The target is a glutathione S-transferase protein from Pseudomonas.

Target sequence: MDQWIDWQATDLNKSWGYAFMSLVRHSVAHQDPDALAAGCRQWNRHMEILDRQLDATGAYVSGSEFSLADIPIGLSVNRWFETPLSHPDFPAVKAYYERLSERPGYRLHGRNGTP

Starting minibinder sequence: QLASYPGMSPKQRRRFLRLVSVAKSKGNKAMLRVLAFAFDDPYFSDDAYEYFLEALEEILEAEEEEEEEEEED

Modelled complex:
């Protein structure tokens, strides 16, 4: 649990910035094509790490039960799906997103159609 | 840094501060790290903040119920 909270806060959370600013906010400072491509690759590399962990647990990021780590990670997963970058096929991440959507709060507030 | 809350409504800010206070008093370092997420990501919508707070409150309430059962007099 603690290791995934820390990983989200340091590694995952730092990986999405350029792509988000370019593709969602349309920031003039974030339109370099090479930096955008690198940012998308970095974000997808971190999502692949998450996919492997979720495949190993079969449920939530730390194991069979929803925990504190799933709160920031669940919001990070929604941002990834809602940002218009290339999304590799990460089947455990997709299953996780749908599993979280069985929770009414996530359906209503967490995945509300915005990144 | 309590004065620089990212986009929370006044009601959401009060809930956030209560969660911080409880987590500190219980020494719940994991919850404090999750609460810090709100400052690392300033682009959350109002709905994202609501989910964040609701989910944390649910976990805290469940932990308090378990602690009370274990510490029955």
């Amino acid at each position: 649990m603690d290791q995934w909270i820390d990983w989200q806060a340091t590694d995952l959370n730092k990986s999405w910035g350029y792509a988000f600013m370019s593709l969602v906010r349309h920031s003039v400072a974030h339109q370099d094509p090479d930096a955008l491509a690198a940012g998308c690759r970095q974000w997808n590399r971190h999502m692949e790490i998450l996919d492997r962990q979720l495949d190993a647990t079969g449920a939530y990021v730390s194991g069979s039960e929803f925990s504190l780590a799933d709160i920031p990670i669940g919001l990070s997963v929604n941002r990834w799906f809602e940002t218009p970058l290339s999304h590799p096929d990460f089947p455990a991440v997709k299953a996780y997103y749908e599993r979280l959507s069985e929770r009414p709060g996530y359906r209503l507030h967490g995945r509300n159609g915005t990144p | 840094q309590l004065a620089s809350y990212p986009g929370m409504s006044p009601k959401q800010r009060r809930r956030f501060l209560r969660l911080v206070s409880v987590a500190k008093s219980k020494g719940n370092k994991a919850m404090l790290r999750v609460l810090a997420f709100a400052f690392d990501d300033p682009y959350f919508s109002d709905d994202a903040y609501e989910y964040f707070l609701e989910a944390l409150e649910e976990i805290l309430e469940a932990e308090e119920e378990e602690e009370e059962e274990e510490e029955e007099d």

Every structure and outcome here is computed, and any verdict on binding reflects the predicted quality of the interface, untested by experiment.

## Candidate 1

A30D/F52V is predicted to be beneficial and replaces the starting design as the reference. In the binder's second helix, A30 only grazes the target, whereas D30 rests against target M1 and I5 and hydrogen-bonds to the backbone of D2. In the third helix, the smaller V52 keeps target I71 but gives up L75, which binder F37 now reaches. The new hydrogen bond may supply the gain, though the two changes are not separated.

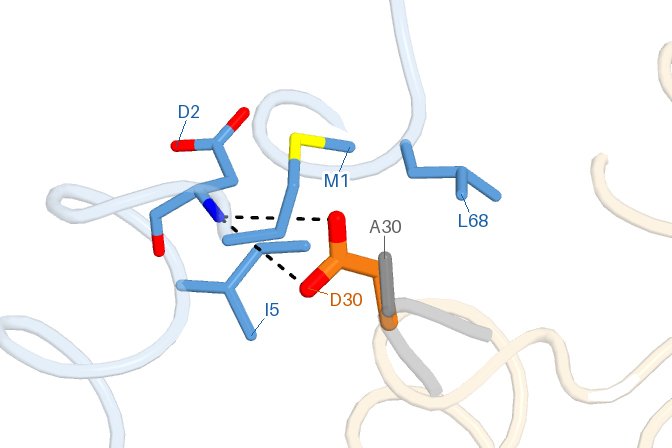
A30D beside target M1, D2, I5 and L68, with the old side chain gray, the new one orange and target residues blue. Here and below, any dashes link polar atoms that lie close in one sampled model; only those that persist from model to model count as bonds in the text.

## Candidate 2

N28S/F44S/S45D/A55D is computed to be strongly unfavorable and is dropped. In the binder's loop, S44 loses the ring's contacts with target L75 and R79, and D45 loses a hydrogen bond to N112. D55 gains a salt bridge to target R103 but puts a charge against nonpolar F66 and I71. Both the lost packing and the cost of shielding that charge from water are plausible causes.

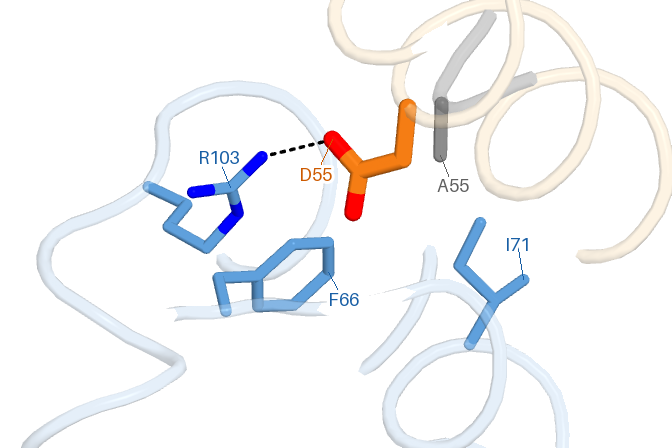
A55D with target F66, I71 and R103.

## Candidate 3

N28V/F37V is expected to hurt, so the reference stays. Binder position 28 remains at the fringe of target L68. F37 spans target Q8, P72 and L75, while valine reaches only A9. The lost contacts need not be the explanation: valine branches close to the backbone and may simply suit the binder's second helix poorly.

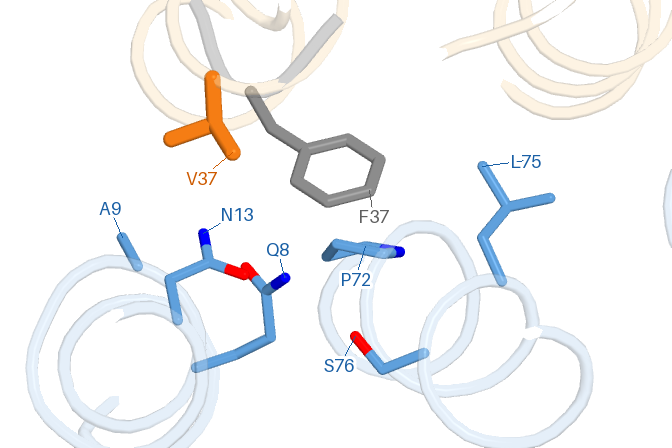
F37V with target Q8, A9, P72 and L75.

## Candidate 4

E50Y/E58N is predicted to be neutral and is not kept. In the binder's third helix, tyrosine leans on target H109 just as glutamate does, and N58 gives up only a glancing contact with R103. The added ring finds no new partner, which may be why it earns nothing.

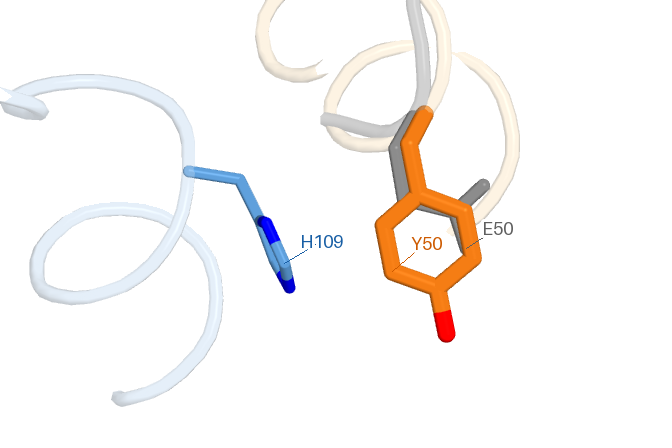
E50Y next to target H109.

## Candidate 5

F37Q/Y43E/A48D/Y51F is predicted to bind more tightly and becomes the reference. In the binder's loop, E43 still touches target W16 and F20, loses M21 and forms a salt bridge with R25. F51 keeps the tyrosine's whole site, target I71, L75, G105, Y106, H109 and G110, so the hydroxyl seems dispensable. D48 settles against target L75. Q37 retreats to target A9, suggesting that the ring there is not essential. The salt bridge is an appealing explanation, but no single change can claim the credit.

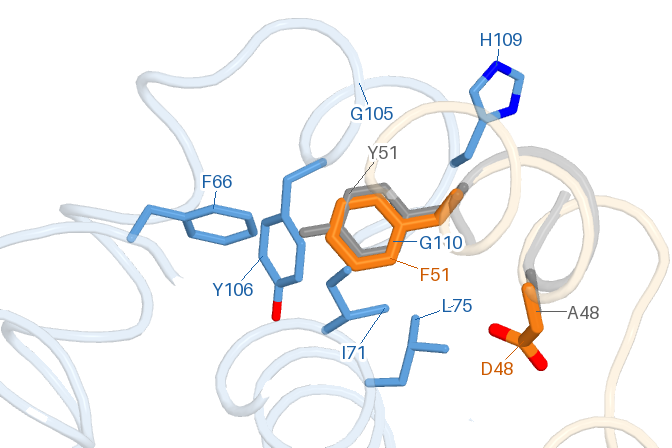
Y51F and A48D with target I71, L75, Y106 and H109.

## Candidate 6

V34M/D41Y is predicted to be highly deleterious and is set aside. Binder V34 nestles among target I5, L68, I71 and P72; the longer methionine loses I71, and nearby D30 slips away from I5. In the loop, Y41 touches target N13, W16 and R79 but cannot keep the aspartate's salt bridge to R79. A poorer fit, the lost charge pair or both could be responsible.

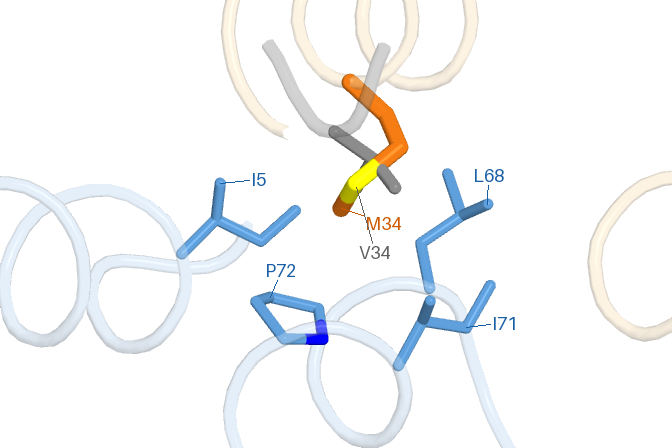
V34M among target I5, L68, I71 and P72.

## Candidate 7

K11A/E43F/F44L/S45T makes no appreciable predicted difference, and the reference stands. Binder F43 trades the salt bridge to target R25 for broader contact across W16, F20, M21 and R25, perhaps an even exchange. L44 still meets target L75, T45 only skims the target, and position 11 lies away from the interface.

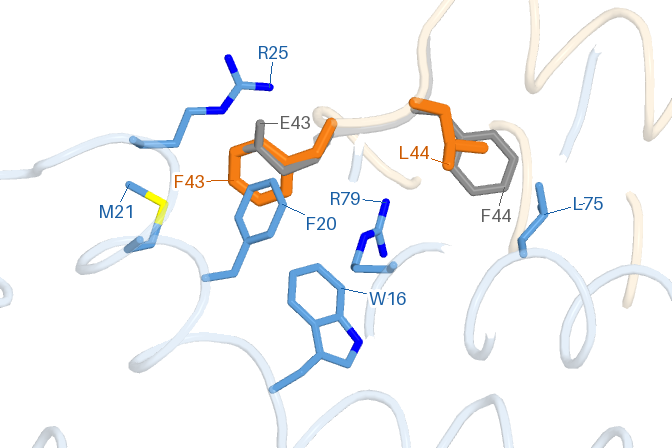
E43F and F44L with target W16, F20, M21, R25 and L75.

## Candidate 8

D47E/I59L is computed to be neutral and is not carried forward. In the binder's third helix, the longer E47 keeps the hydrogen bond to target H109 but loses the one to N112. L59 spreads from target L68 onto F66 and S67. A small polar loss and a small packing gain may cancel, or neither may matter much.

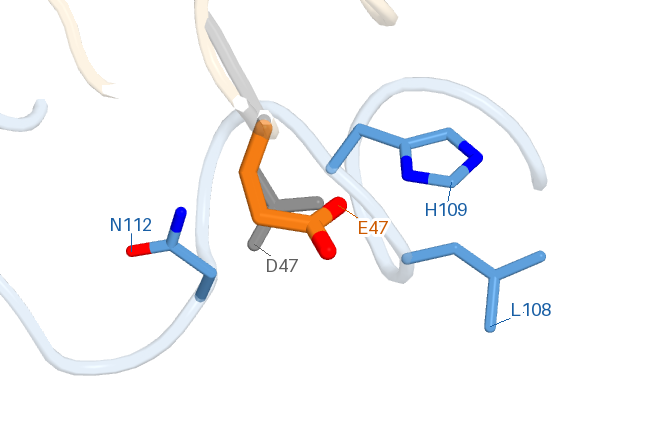
D47E beside target H109 and N112.

## Candidate 9

Q37L/E43W is expected neither to help nor to hurt, so the reference is unchanged. Binder L37 touches target P72 in place of A9. W43 lies across target F20, M21 and R25, giving up W16 and the salt bridge. Again, an aromatic ring appears able to stand in for glutamate on this patch, where nonpolar side chains adjoin an arginine.

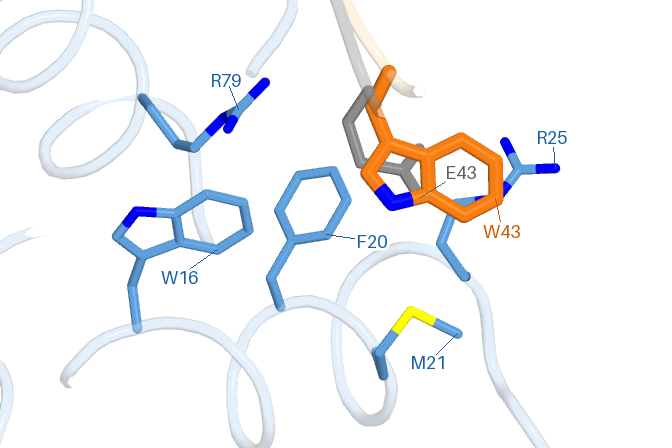
E43W with target W16, F20, M21 and R25.

## Candidate 10

D40S/E43K/D47I/A55L is predicted to bind far more weakly and is discarded. The binder has no reliable placement, so only the old contacts can guide us. K43 would bring a positive charge toward target R25, I47 cannot make side-chain hydrogen bonds to H109 and N112, and L55 may crowd F66 and I71. Any of these could contribute.

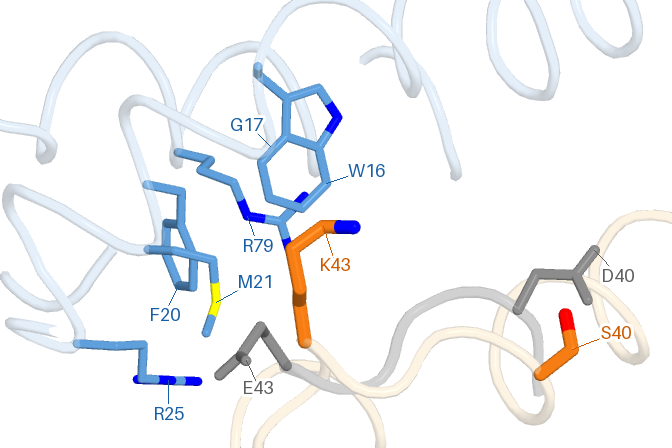
E43K and D40S with target W16, F20, M21 and R25.

## Candidate 11

F51I/E54R/L56Y/I59L is expected to hurt badly and is not kept. The model cannot settle on a bound arrangement. All the changes lie in the binder's third helix, and leucine at 59 was tolerated in candidate 8, which points toward the others. I51 removes the ring lying between target L75, Y106 and H109, Y56 adds bulk at I71, and R54 reverses a charge near H109.

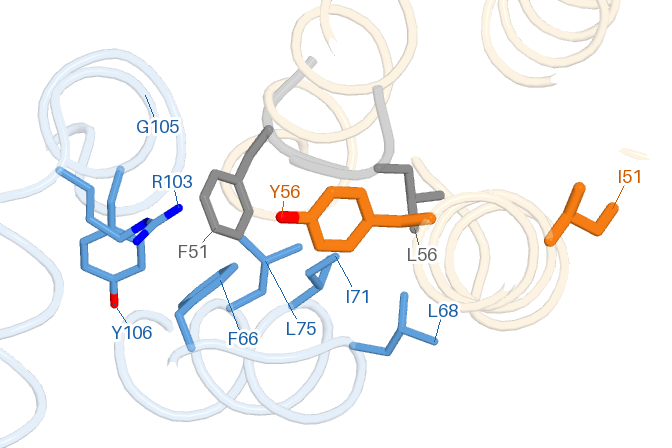
F51I and L56Y, laid onto the reference pose, with target L68, I71, L75 and Y106.

## Candidate 12

D30E/E43D is computed to be unfavorable, and the reference holds. Binder E30 loses target M1 and the backbone hydrogen bond to D2, and brings its charge close to that acidic residue. The shorter D43 keeps the salt bridge to target R25 but no longer reaches W16. Both changes conserve charge, so side-chain length probably matters at one site or both.

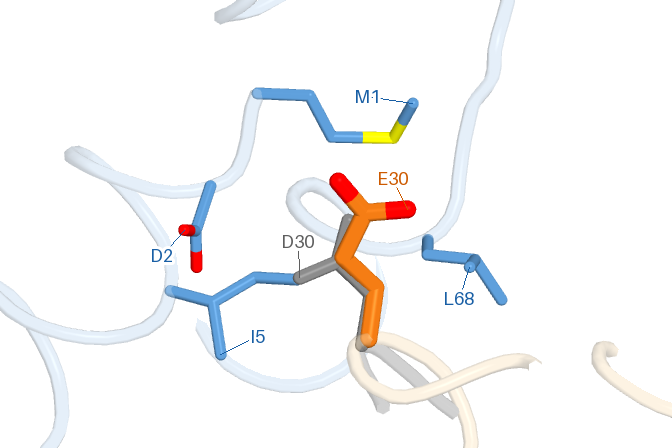
D30E near target M1, D2 and I5.

## Candidate 13

K29E/D40N/V52A/I59V is predicted to be beneficial and becomes the reference. Binder V59 keeps its contact with target L68, A52 only brushes I71 and L75, E29 grazes M1, and N40 makes no lasting contact. Binder V34 even loses target I71 and P72. These contacts do not explain the gain, though they suggest that position 52 needs no bulk.

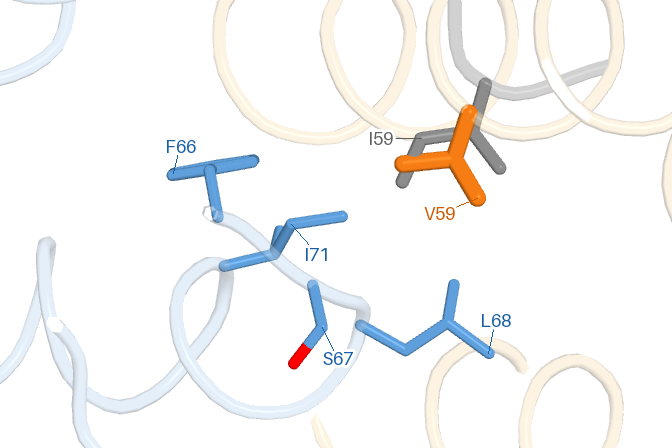
I59V with target F66, S67, L68 and I71.

## Candidate 14

R33F/F44L/D47S/D48A is predicted to be strongly deleterious and is dropped. In the binder's second helix, R33 forms a salt bridge with target D6 and a hydrogen bond to the D2 backbone; phenylalanine loses both while adding contact with A9. L44 loosens its hold on target L75. S47 still hydrogen-bonds to target H109 and N112, and A48 still meets L75, so positions 33 and 44 are the likelier causes.

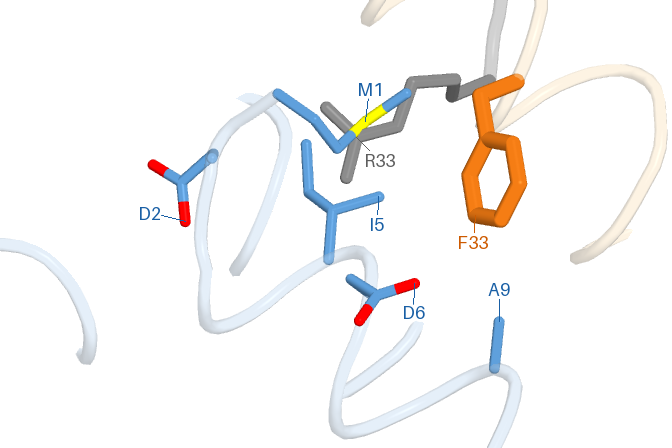
R33F with target M1, D2, I5, D6 and A9.

## Candidate 15

D48P/F51L/A55V/L56I is computed to be very unfavorable, leaving the reference in place. No dependable complex emerges. Proline at 48 could distort the binder's third helix, and V55 and I56 add branching near the backbone where that helix meets target I71. L51 also removes the ring, as in candidate 11, although neither candidate isolates that loss.

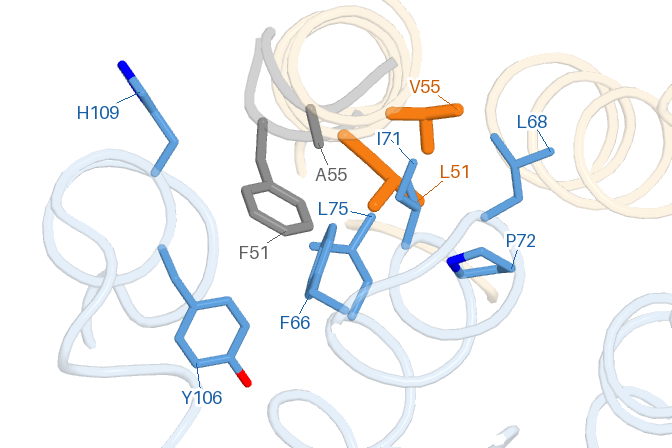
F51L and A55V, laid onto the reference pose, with target F66, I71, L75 and Y106.

## Candidate 16

A38V/S45R/F51Y/E54V is predicted to bind more weakly and is not adopted. Binder Y51 touches the same target residues as phenylalanine, and position 54 stays peripheral. V38 loses the alanine's contact with target P72, R45 brings a positive charge near R25, and binder D47 loses its hydrogen bond to N112. Repulsion and a disturbed fit are both reasonable suspects.

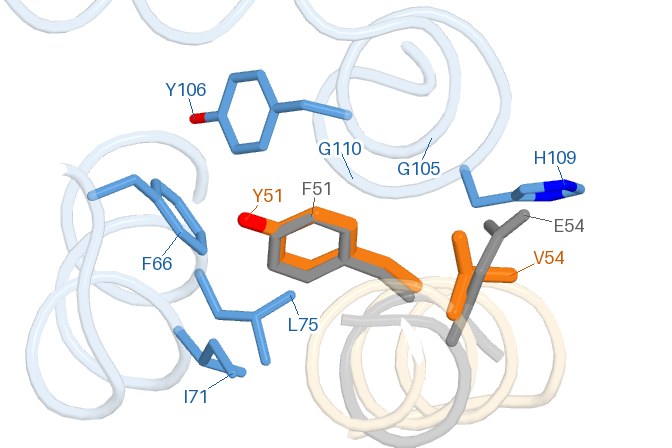
F51Y and E54V with target I71, L75, G105, Y106 and H109.

## Candidate 17

M31A/E64I is expected to help and becomes the reference. In the binder's second helix, A31 still touches target L68 despite its size, while binder V34 regains P72 and V59 picks up F66. The smaller side chain may let the helices seat more snugly. I64 makes no persistent contact with the target, but an indirect contribution remains possible.

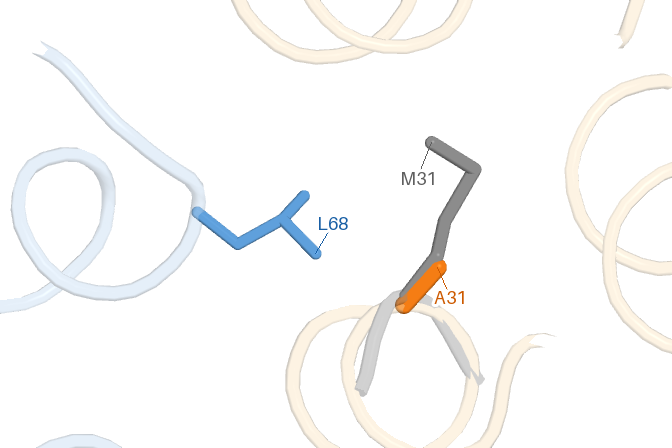
M31A against target L68.

## Candidate 18

A31R/F44I/D48E/A52D is predicted to be severely deleterious and is discarded. The binder's position on the target becomes uncertain. Judging from the old contacts, R31 would put a long, charged side chain against target L68, and D52 a charge beside I71 and L75. I44 and E48 also alter the residues covering target L75. Charges on this nonpolar surface are a plausible cause.

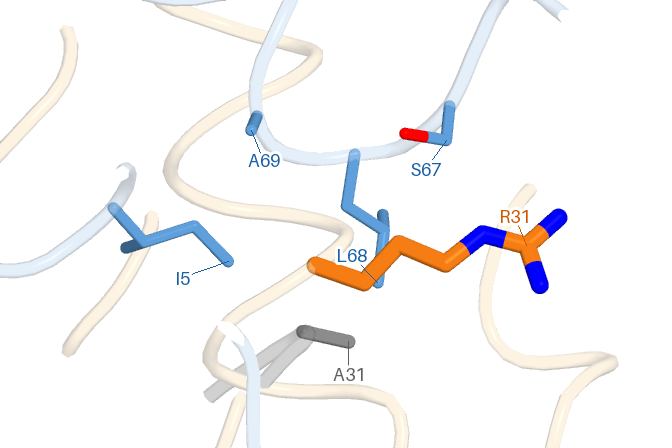
A31R, laid onto the reference pose, with target I5, S67, L68 and A69.

## Candidate 19

A36E/F44L is expected to hurt and is not kept. Binder position 36 stays clear of the target either way. L44 only skims target L75, which phenylalanine covers, and binder F51 loses G105, as in candidate 14. This suggests that the ring holds the loop in place more reliably, although leucine was tolerated alongside other changes in candidate 7.

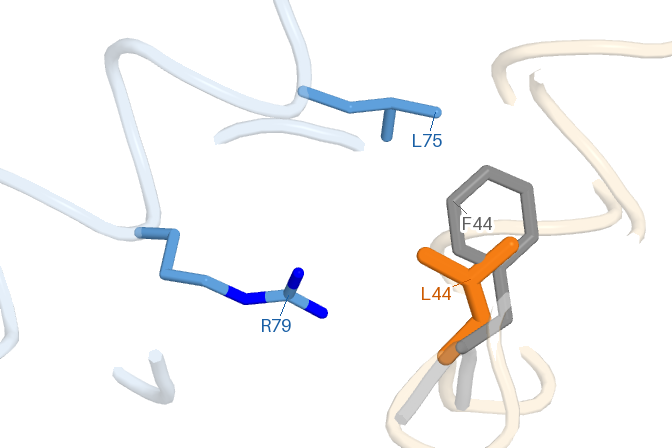
F44L with target L75 and R79.

## What the predictions favor

The best design overall is candidate 17, which accumulates the changes from candidates 1, 5, 13 and 17. It has a confidently modelled interface and is predicted to bind far more tightly than the starting design.

Final sequence: QLASYPGMSPKQRRRFLRLVSVAKSKGNEDALRVLAQAFNDPEFSDDDYEFALEALEEVLEAEIEEEEEEEED

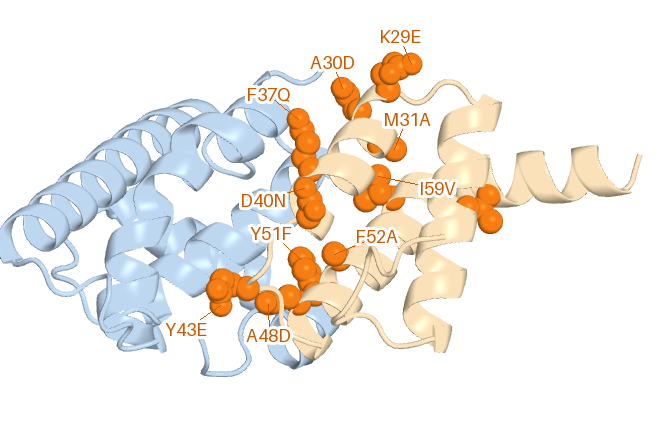
The whole final complex, with the target pale blue, the binder pale orange and side chains that differ from the start as orange spheres.

Because changes always came in groups, preferences at single positions remain inferences. The predictions favor close nonpolar coverage of target F66, L68, I71, P72 and L75. Binder A31, V34, A55, L56 and V59 provide much of it, with a small residue at 52. Aromatic rings are favored at binder 51, reaching from target I71 and L75 to Y106 and H109, and at binder 44, over L75.

Around that core, they favor matched polar partners: binder D30 at the backbone of target D2, binder R33 with target D6, binder D41 with target R79, and binder D47 with target H109 and N112. Binder 43 accepts either glutamate, pairing with target R25, or an aromatic ring lying across F20 and M21. Binder 37 and 50 appear more forgiving.

The predictions argue against positive charges near target R25, a longer acid beside target D2, and losing the salt bridges at binder 33 and 41. They also disfavor charges at binder 31, 52 and 55, extra bulk at 34, 55 and 56, and proline in the third helix. Adding contacts is not enough: this target appears to want compact side chains in the core, well-placed rings and complementary charges at the rim.